Q: A lone phenylalanine is the only aromatic residue in this site on nicotinamide-nucleotide amidase, a surface formed mostly by helices and a strand. The binder is a minibinder of 63 residues.

The target sequence is: MAESKIIVCSKLIAQRGLTIAFAESATAGWLCSEFALTEESGKVLKGGIACYDASLKVSLLGVPQELIDKYTPESMEVTREMAYRLKTIIDSDIQVTVTGLTTPGGSETPEKPVGTMFVFALICGREASFRQVFSGSCEEVIHQTIEATAELLIAALSKT

The starting design is: NLTDLEVVKRKQAASAELKEQYPDLVVVPASTEESGDTVTFTFLLVDEETVEVKDEIEIEQPQ

The two are predicted to dock like this:
Amino acid sequence: MAESKIIVCSKLIAQRGLTIAFAESATAGWLCSEFALTEESGKVLKGGIACYDASLKVSLLGVPQELIDKYTPESMEVTREMAYRLKTIIDSDIQVTVTGLTTPGGSETPEKPVGTMFVFALICGREASFRQVFSGSCEEVIHQTIEATAELLIAALSKT
Amino acid sequence: NLTDLEVVKRKQAASAELKEQYPDLVVVPASTEESGDTVTFTFLLVDEETVEVKDEIEIEQPQ
């Protein structure tokens, strides 16, 4: 059963006749799969790309390597570029992209610790995003990210 | 002034309190505004079936 905020988000998207697509690094397709569990999935969900390894941001999405070198694979700058790249690859009204640090061994620093997540959305061309440090296990960080992403989309869609 | 972790904990607590008051609605944080000595959380109360926003509630707390 889908998370209740994802259910609301999927209904809002369907009500507006829109479609959604994903490119996910750290969440590895979990966000896309949550939308697949909703009743409206056949109307709203176009699909997603799991670009977990940083090289796949380049090879699958066309993110410039220079951007990744400058900002790291886990950054708002790279996450934003992933959304604009995804828009050219999957025909959709809403593009949602995710990078972040759910386990040690990446680009973490004191200012960007494990648990740091970056989410970016293009919603009919309008930008919305968040950066947040979540606590807990890898799974708990992912679930909190999914919930916060649904909240971002609901808030953005409810204002329009 | 509050740390980012403390702000998140307060938002979560306020959200849980609203959910207790409105168990039939979905509580969605819409914004967090920090201003000097206060923090203000804005929540949407949404009907899950109709997706209608039933109310918008601001909660202001000292920081």
């Amino acid at each position: 059963m889908a998370e209740s905020k994802i259910i609301v988000c999927s209904k809002l998207i369907a009500q507006r006749g829109l479609t959604i697509a994903f490119a996910e690094s750290a969440t590895a397709g979990w966000l896309c799969s949550e939308f697949a569990l909703t009743e409206e999935s056949g109307k709203v969900l176009k699909g997603g790309i799991a670009c977990y390894d940083a090289s796949l941001k380049v090879s699958l999405l066309g993110v410039p390597q220079e951007l990744i070198d400058k900002y790291t694979p886990e950054s708002m700058e790279v996450t934003r570029e992933m959304a604009y790249r995804l828009k050219t690859i999957i025909d959709s009204d809403i593009q949602v992209t995710v990078t972040g640090l759910t386990t040690p061994g990446g680009s973490e620093t004191p200012e960007k610790p494990v648990g740091t997540m970056f989410v970016f959305a293009l919603i009919c061309g309008r930008e919305a995003s968040f950066r947040q440090v979540f606590s807990g296990s890898c799974e708990e960080v992912i679930h909190q990210t999914i919930e916060a992403t649904a909240e971002l989309l609901i808030a953005a869609l409810s204002k329009t | 002034n509050l740390t980012d972790l403390e702000v998140v904990k307060r938002k979560q607590a306020a959200s849980a309190e609203l959910k207790e008051q409105y168990p039939d609605l979905v509580v969605v944080p819409a914004s967090t505004e920090e201003s000097g000595d206060t923090v203000t959380f804005t929540f949407l109360l949404v009907d899950e079936e109709t997706v209608e926003v039933k109310d918008e509630i601001e909660i202001e707390q000292p920081q």

How do the two meet?

A: Every structure and every effect on binding here is predicted by computation, and none is measured. In the binder's first strand, Val26 rests on target Lys5 and Val8, and the backbone of Val27 hydrogen-bonds to that lysine. Binder Val28 lies against target Glu151 and Ile154, and binder Pro29 against Glu151. From a binder loop, Glu48 meets target Ile7 and Val8, while Val51 covers target Val8, Lys11 and Leu12. The binder's own Val8, in its first helix, touches target Gln132.

Q: What does E49W do in that loop?

A: It ranks far worse than the starting design. Binder Glu49 only grazes target Lys11, and so does the tryptophan, so the contacts don't explain the drop. Losing a negative charge near the lysine may contribute.

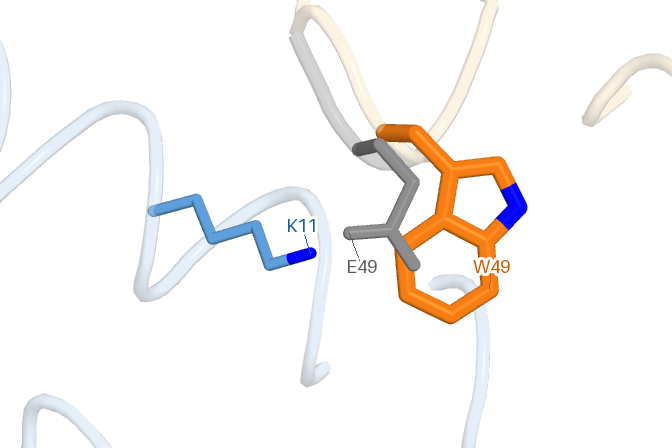
E49W beside target Lys11, with the old side chain in gray, the new one in orange and the target in blue. Only one of the repeated predictions is pictured each time, with dashes for its possible hydrogen bonds; the discussion ignores those that don't recur across predictions.

Q: And V28I, in the first strand?

A: The ranking is about the same. Isoleucine keeps valine's contacts with target Glu151 and Ile154 and also reaches target Lys5, but the extra carbon brings no evident benefit. Valine stays.

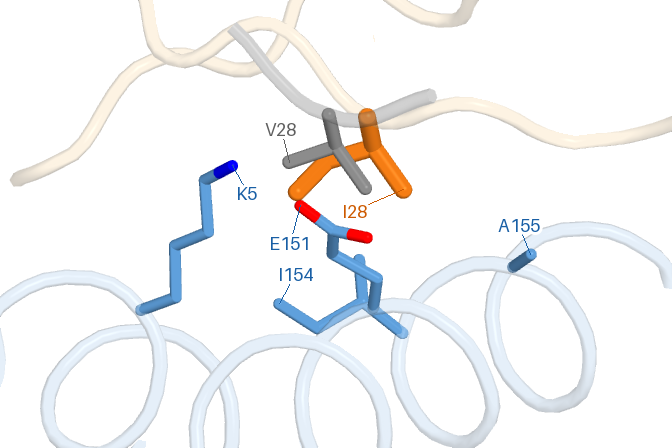
V28I with target Lys5, Glu151, Ile154 and Ala155.

Q: What about V28G, at the same position?

A: This too ranks about level with the start, and isn't kept. Glycine only brushes target Glu151 and Ala155, and the binder shifts. Its Val26 and Val27 lose target Lys5 and its Pro29 loses Glu151, while its Thr3 and Leu5 pick up target Glu111. The new contacts may offset the lost ones, so the tie doesn't show that Val28 is idle in the original arrangement.

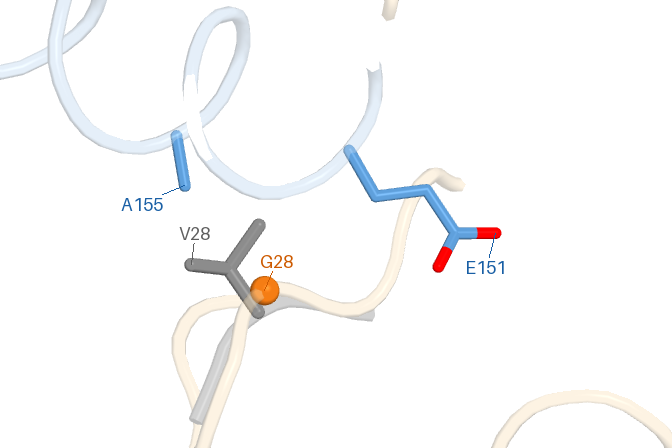
V28G near target Glu151 and Ala155, with the old binder laid onto the new pose.

Q: How does the loop substitution E48Q fare?

A: Predicted affinity is essentially unchanged. Binder Glu48 touches target Ile7 and Val8, and glutamine keeps only Val8. Both neighbours are nonpolar, which may be why the charge matters little.

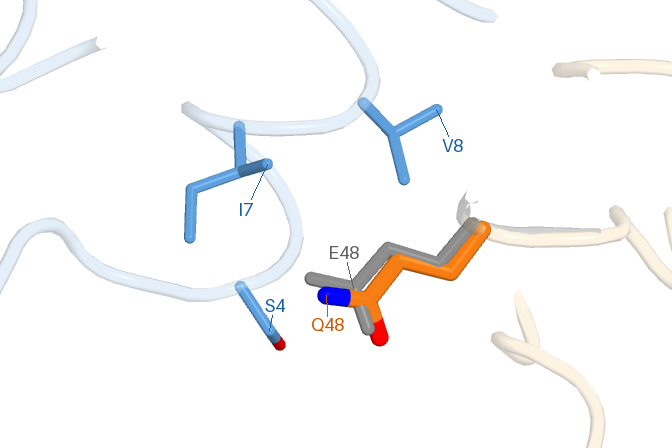
E48Q with target Ser4, Ile7 and Val8.

Q: And V53S, further along the chain?

A: It ranks worse, leaving the start as the best design so far. Binder Val53, a loop residue, makes glancing contact with target Ser158, and serine has no lasting contact. So small a loss hardly explains the result; valine might also support the binder's own structure.

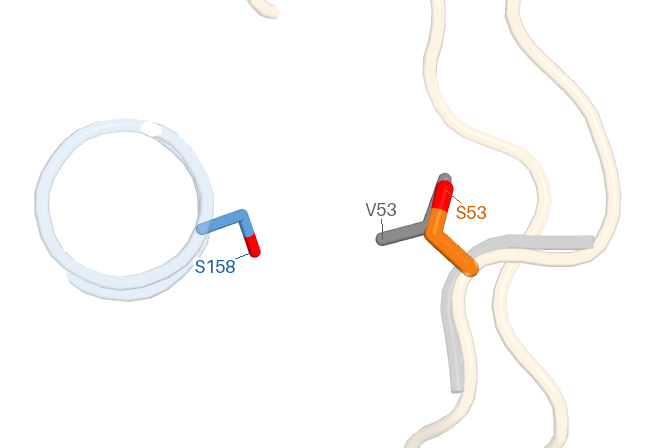
V53S near target Ser158.

Q: What happens with V8T, in the binder's first helix?

A: It is expected to enhance affinity, and this variant becomes the best design so far. Where valine meets only target Gln132, threonine lies against Gln132, Val133 and Phe134 and hydrogen-bonds to the backbone of Val133. Binder Asp4 and Leu5 also settle onto Val133, with Leu5 reaching Phe134. Threonine resembles valine in shape but swaps a methyl for a hydroxyl, which probably suits the exposed backbone of this target strand and helps seat the helix.

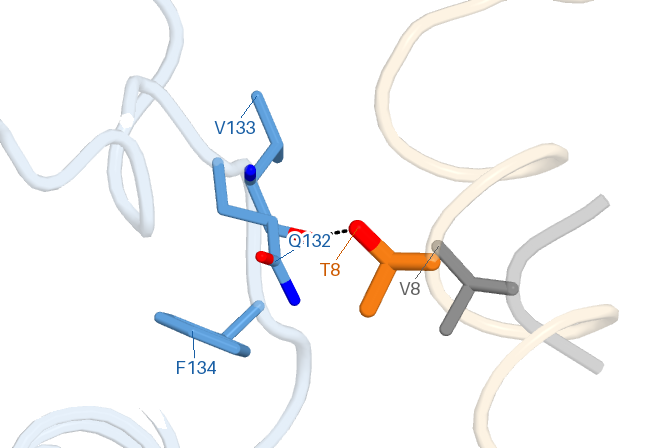
V8T with target Gln132, Val133 and Phe134.

Q: With Thr8 carried forward, what does D4Q do?

A: The variant ranks worse. Asp4, in the same binder helix, forms a salt bridge with target Arg131 and leans on Val133, whereas glutamine scarcely reaches either. Binder Thr8 also loses its packing against Val133. The missing charge pair is a likely cause, and a new salt bridge from binder Glu49 to target Lys11 doesn't make up the difference.

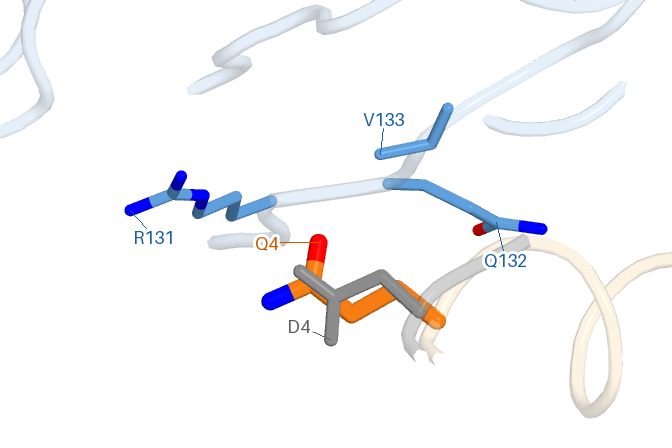
D4Q with target Arg131, Gln132 and Val133.

Q: And K11R, also in that helix?

A: It makes no appreciable difference to the ranking, so lysine stays. Binder Lys11 skims target Gln132, while arginine hydrogen-bonds to it. Binder Thr8 loses its packing on that same glutamine, so one contact may simply replace another.

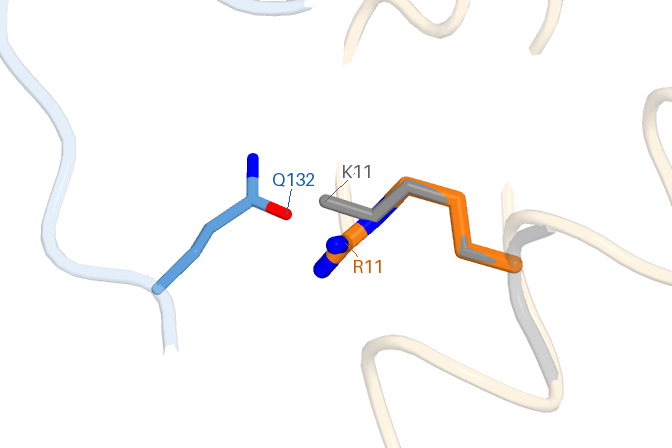
K11R beside target Gln132.

Q: Back in the loop, what comes of V51R?

A: It is expected to reduce affinity sharply. Binder Val51 sits on target Val8, Lys11 and Leu12, but with arginine the binder can't be placed reliably, so its new contacts are unknown. A long, positive side chain plausibly fits badly on a mostly nonpolar patch beside a lysine.

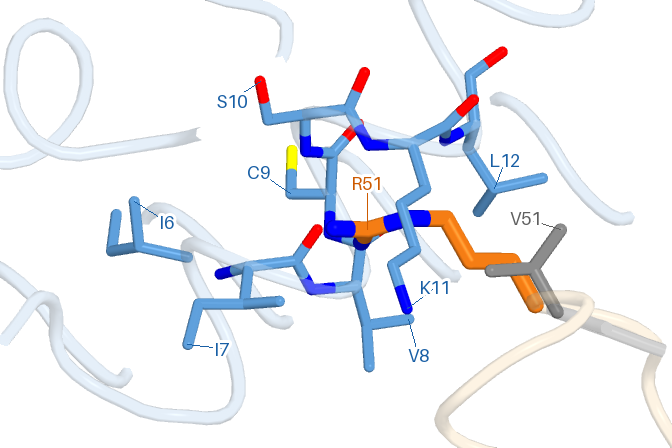
V51R laid onto the earlier design's pose, with target residues Ile6 through Leu12.

Q: What about L5Y, in the first helix?

A: It ranks worse than the best design so far. Binder Leu5 lies across target Val133, Phe134 and Ser135, while tyrosine only grazes Val133 and Ser135. Binder Thr8 also loses its packing on Gln132 and Val133 and its hydrogen bond to the target backbone. The ring may keep the helix from sitting close.

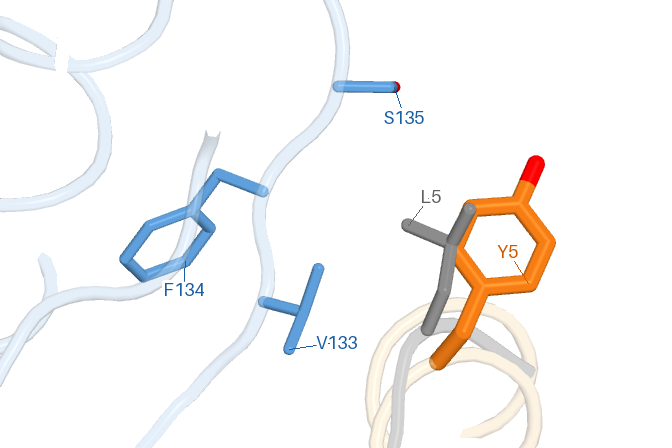
L5Y with target Val133, Phe134 and Ser135.

Q: And L5F, the same ring without the hydroxyl?

A: Reduced affinity is expected here too, and leucine stays. Of leucine's partners, phenylalanine keeps only target Ser135, and binder Thr8 suffers the same losses as with tyrosine. That points to the bulky, rigid ring as the likely trouble.

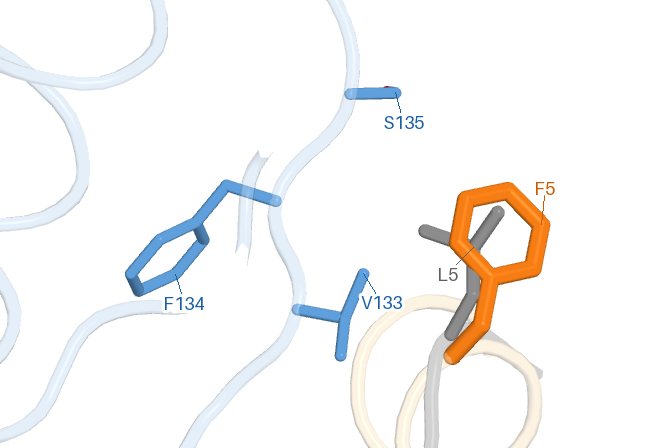
L5F with target Val133, Phe134 and Ser135.

Q: What does P29A do in the first strand?

A: It ranks better, and joins V8T in the best design so far. Proline merely rests against target Glu151, whereas alanine hydrogen-bonds to it through its backbone. Proline has no amide hydrogen, so the substitution probably supplies a donor that the glutamate can use. Binder Val46 also gains contact with target Val8, and binder Glu48 with target Ile7.

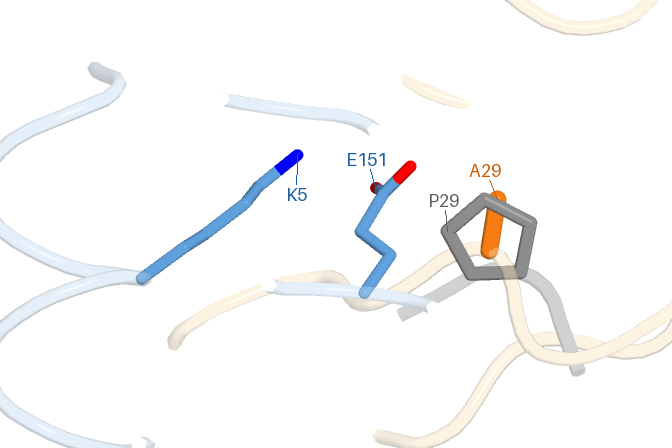
P29A with target Lys5 and Glu151.

Q: On that design, how does E60T fare?

A: The ranking hardly moves. Position 60 is in the binder's third strand, where neither glutamate nor threonine keeps any regular contact with the target. The substitution isn't kept.

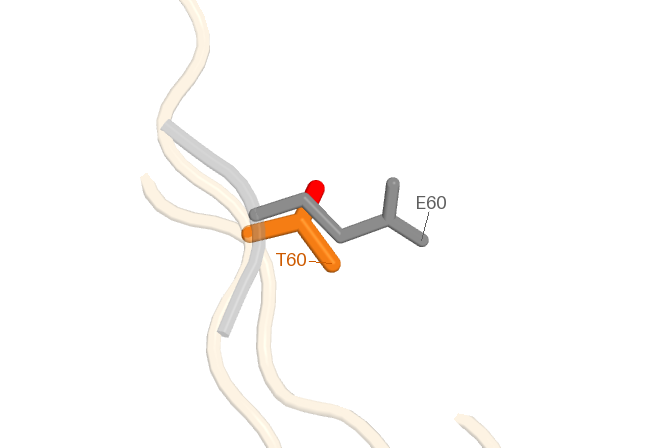
E60T, with no target residue close enough to be drawn.

Q: And E48M, in the loop?

A: It ranks about even with the best design so far. Binder Glu48 now touches target Ser4, Ile7 and Val8, and its backbone hydrogen-bonds to target Lys11. Methionine keeps the packing without that bond, and binder Val46 loses target Val8. A greasier side chain seems to offer no net advantage.

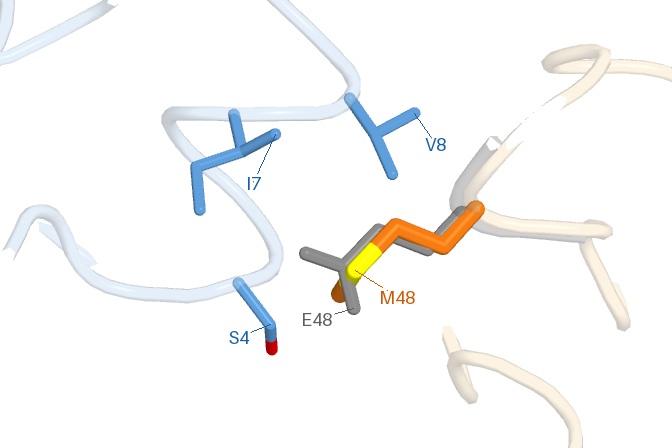
E48M with target Ser4, Ile7 and Val8.

Q: What happens in the helix with L5G?

A: Affinity is expected to stay about the same. Glycine gives up leucine's packing on target Val133, Phe134 and Ser135, leaving only a faint touch on Val133. Binder Thr8 loses its packing on Gln132 but keeps its hydrogen bond to the target backbone. That bond may matter more than leucine's own contacts.

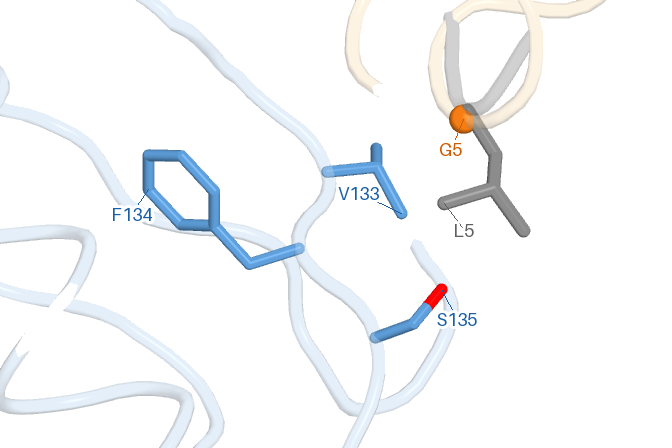
L5G with target Val133, Phe134 and Ser135.

Q: What about E48Y?

A: It ranks about the same, so glutamate remains. Tyrosine keeps target Ser4 and Ile7 and the backbone bond to target Lys11, but both it and binder Val46 lose target Val8. With glutamine and methionine also neutral, this loop position looks tolerant.

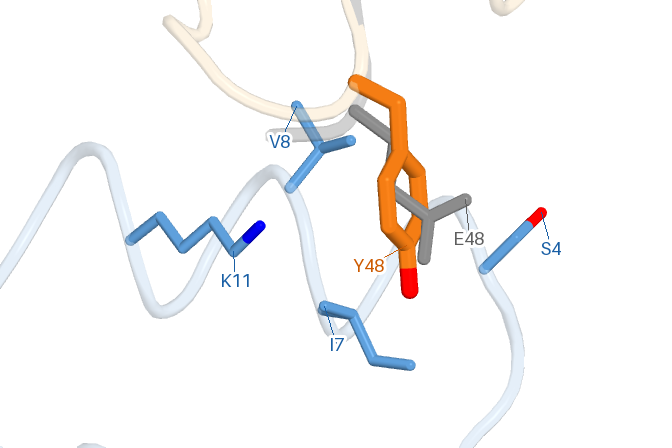
E48Y with target Ser4, Ile7, Val8 and Lys11.

Q: And K9I, in the first helix?

A: No real change in affinity is predicted. Binder Lys9 is just within reach of target Ser135, and isoleucine makes no consistent contact, so there seems little to gain or lose. Lysine stays.

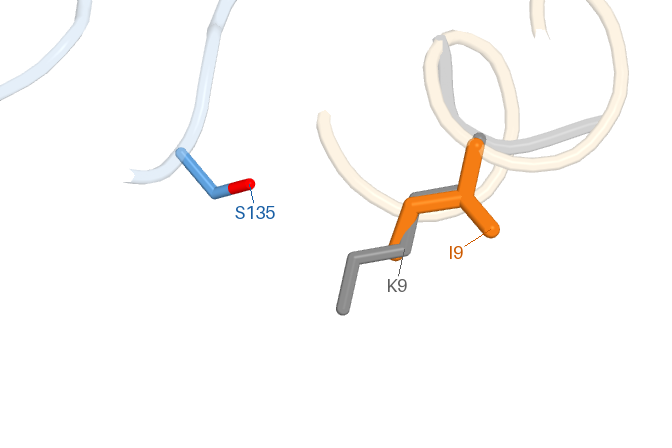
K9I near target Ser135.

Q: How does L5K compare?

A: It comes out about level, and isn't carried forward. Lysine keeps only target Val133 among leucine's partners, and binder Thr8 loses its packing on Gln132. As with glycine, Thr8's bond to the target backbone survives, whereas both aromatic variants lose it. That may explain the split, although the aromatic variants also lack Ala29.

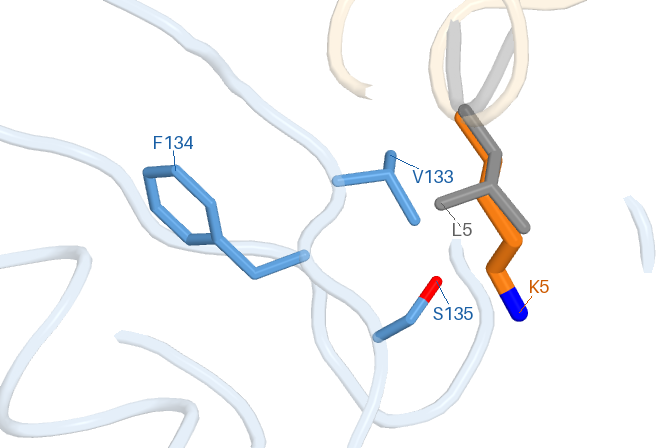
L5K with target Val133, Phe134 and Ser135.

Q: And D4E?

A: The variant ranks about the same, and aspartate stays. Glutamate preserves the salt bridge with target Arg131 and the contact with Val133, and adds packing against the arginine. Set beside D4Q, this suggests that charge matters more than length at binder position 4.

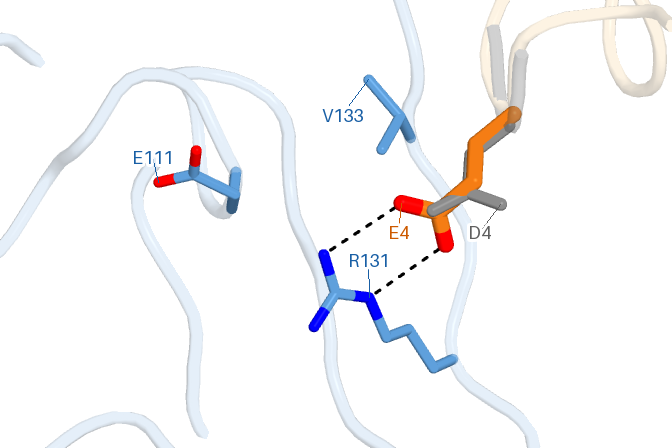
D4E with target Glu111, Arg131 and Val133.

Q: Which design is best overall?

A: The one carrying V8T and P29A, which ranks far better than the start and has a confidently predicted interface.

Its sequence is: NLTDLEVTKRKQAASAELKEQYPDLVVVAASTEESGDTVTFTFLLVDEETVEVKDEIEIEQPQ

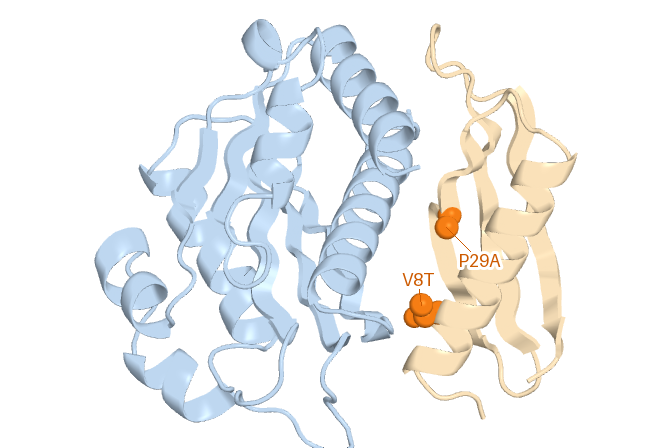
The whole final complex, with the target in pale blue, the binder in pale orange and the side chains changed by V8T and P29A as orange spheres.

Q: So what does this target want from a binder?

A: The predictions favor small residues that make hydrogen bonds involving backbone. In the binder's helix, that means threonine at position 8, bonding to the backbone of target Val133 and also to Gln132. An acidic side chain at position 4 pairs with target Arg131, and binder Gln12 hydrogen-bonds to target Gln144. Binder position 5 accepts leucine, glycine or lysine.

In the binder's first strand, the predictions prefer alanine to proline at position 29, probably for the backbone amide it offers target Glu151. Binder Val26, Val27 and Val28 hold the neighbouring surface of target Lys5, Val8, Glu151 and Ile154. In the loop, a compact nonpolar residue such as valine appears to suit position 51, over target Val8, Lys11 and Leu12. Binder Glu48 and Glu49 bond to that lysine through their backbones, and position 48 takes varied side chains.

The predictions weigh most heavily against arginine at binder position 51 and tryptophan at 49. They also disfavor aromatic rings at 5, uncharged glutamine at 4 and serine at 53.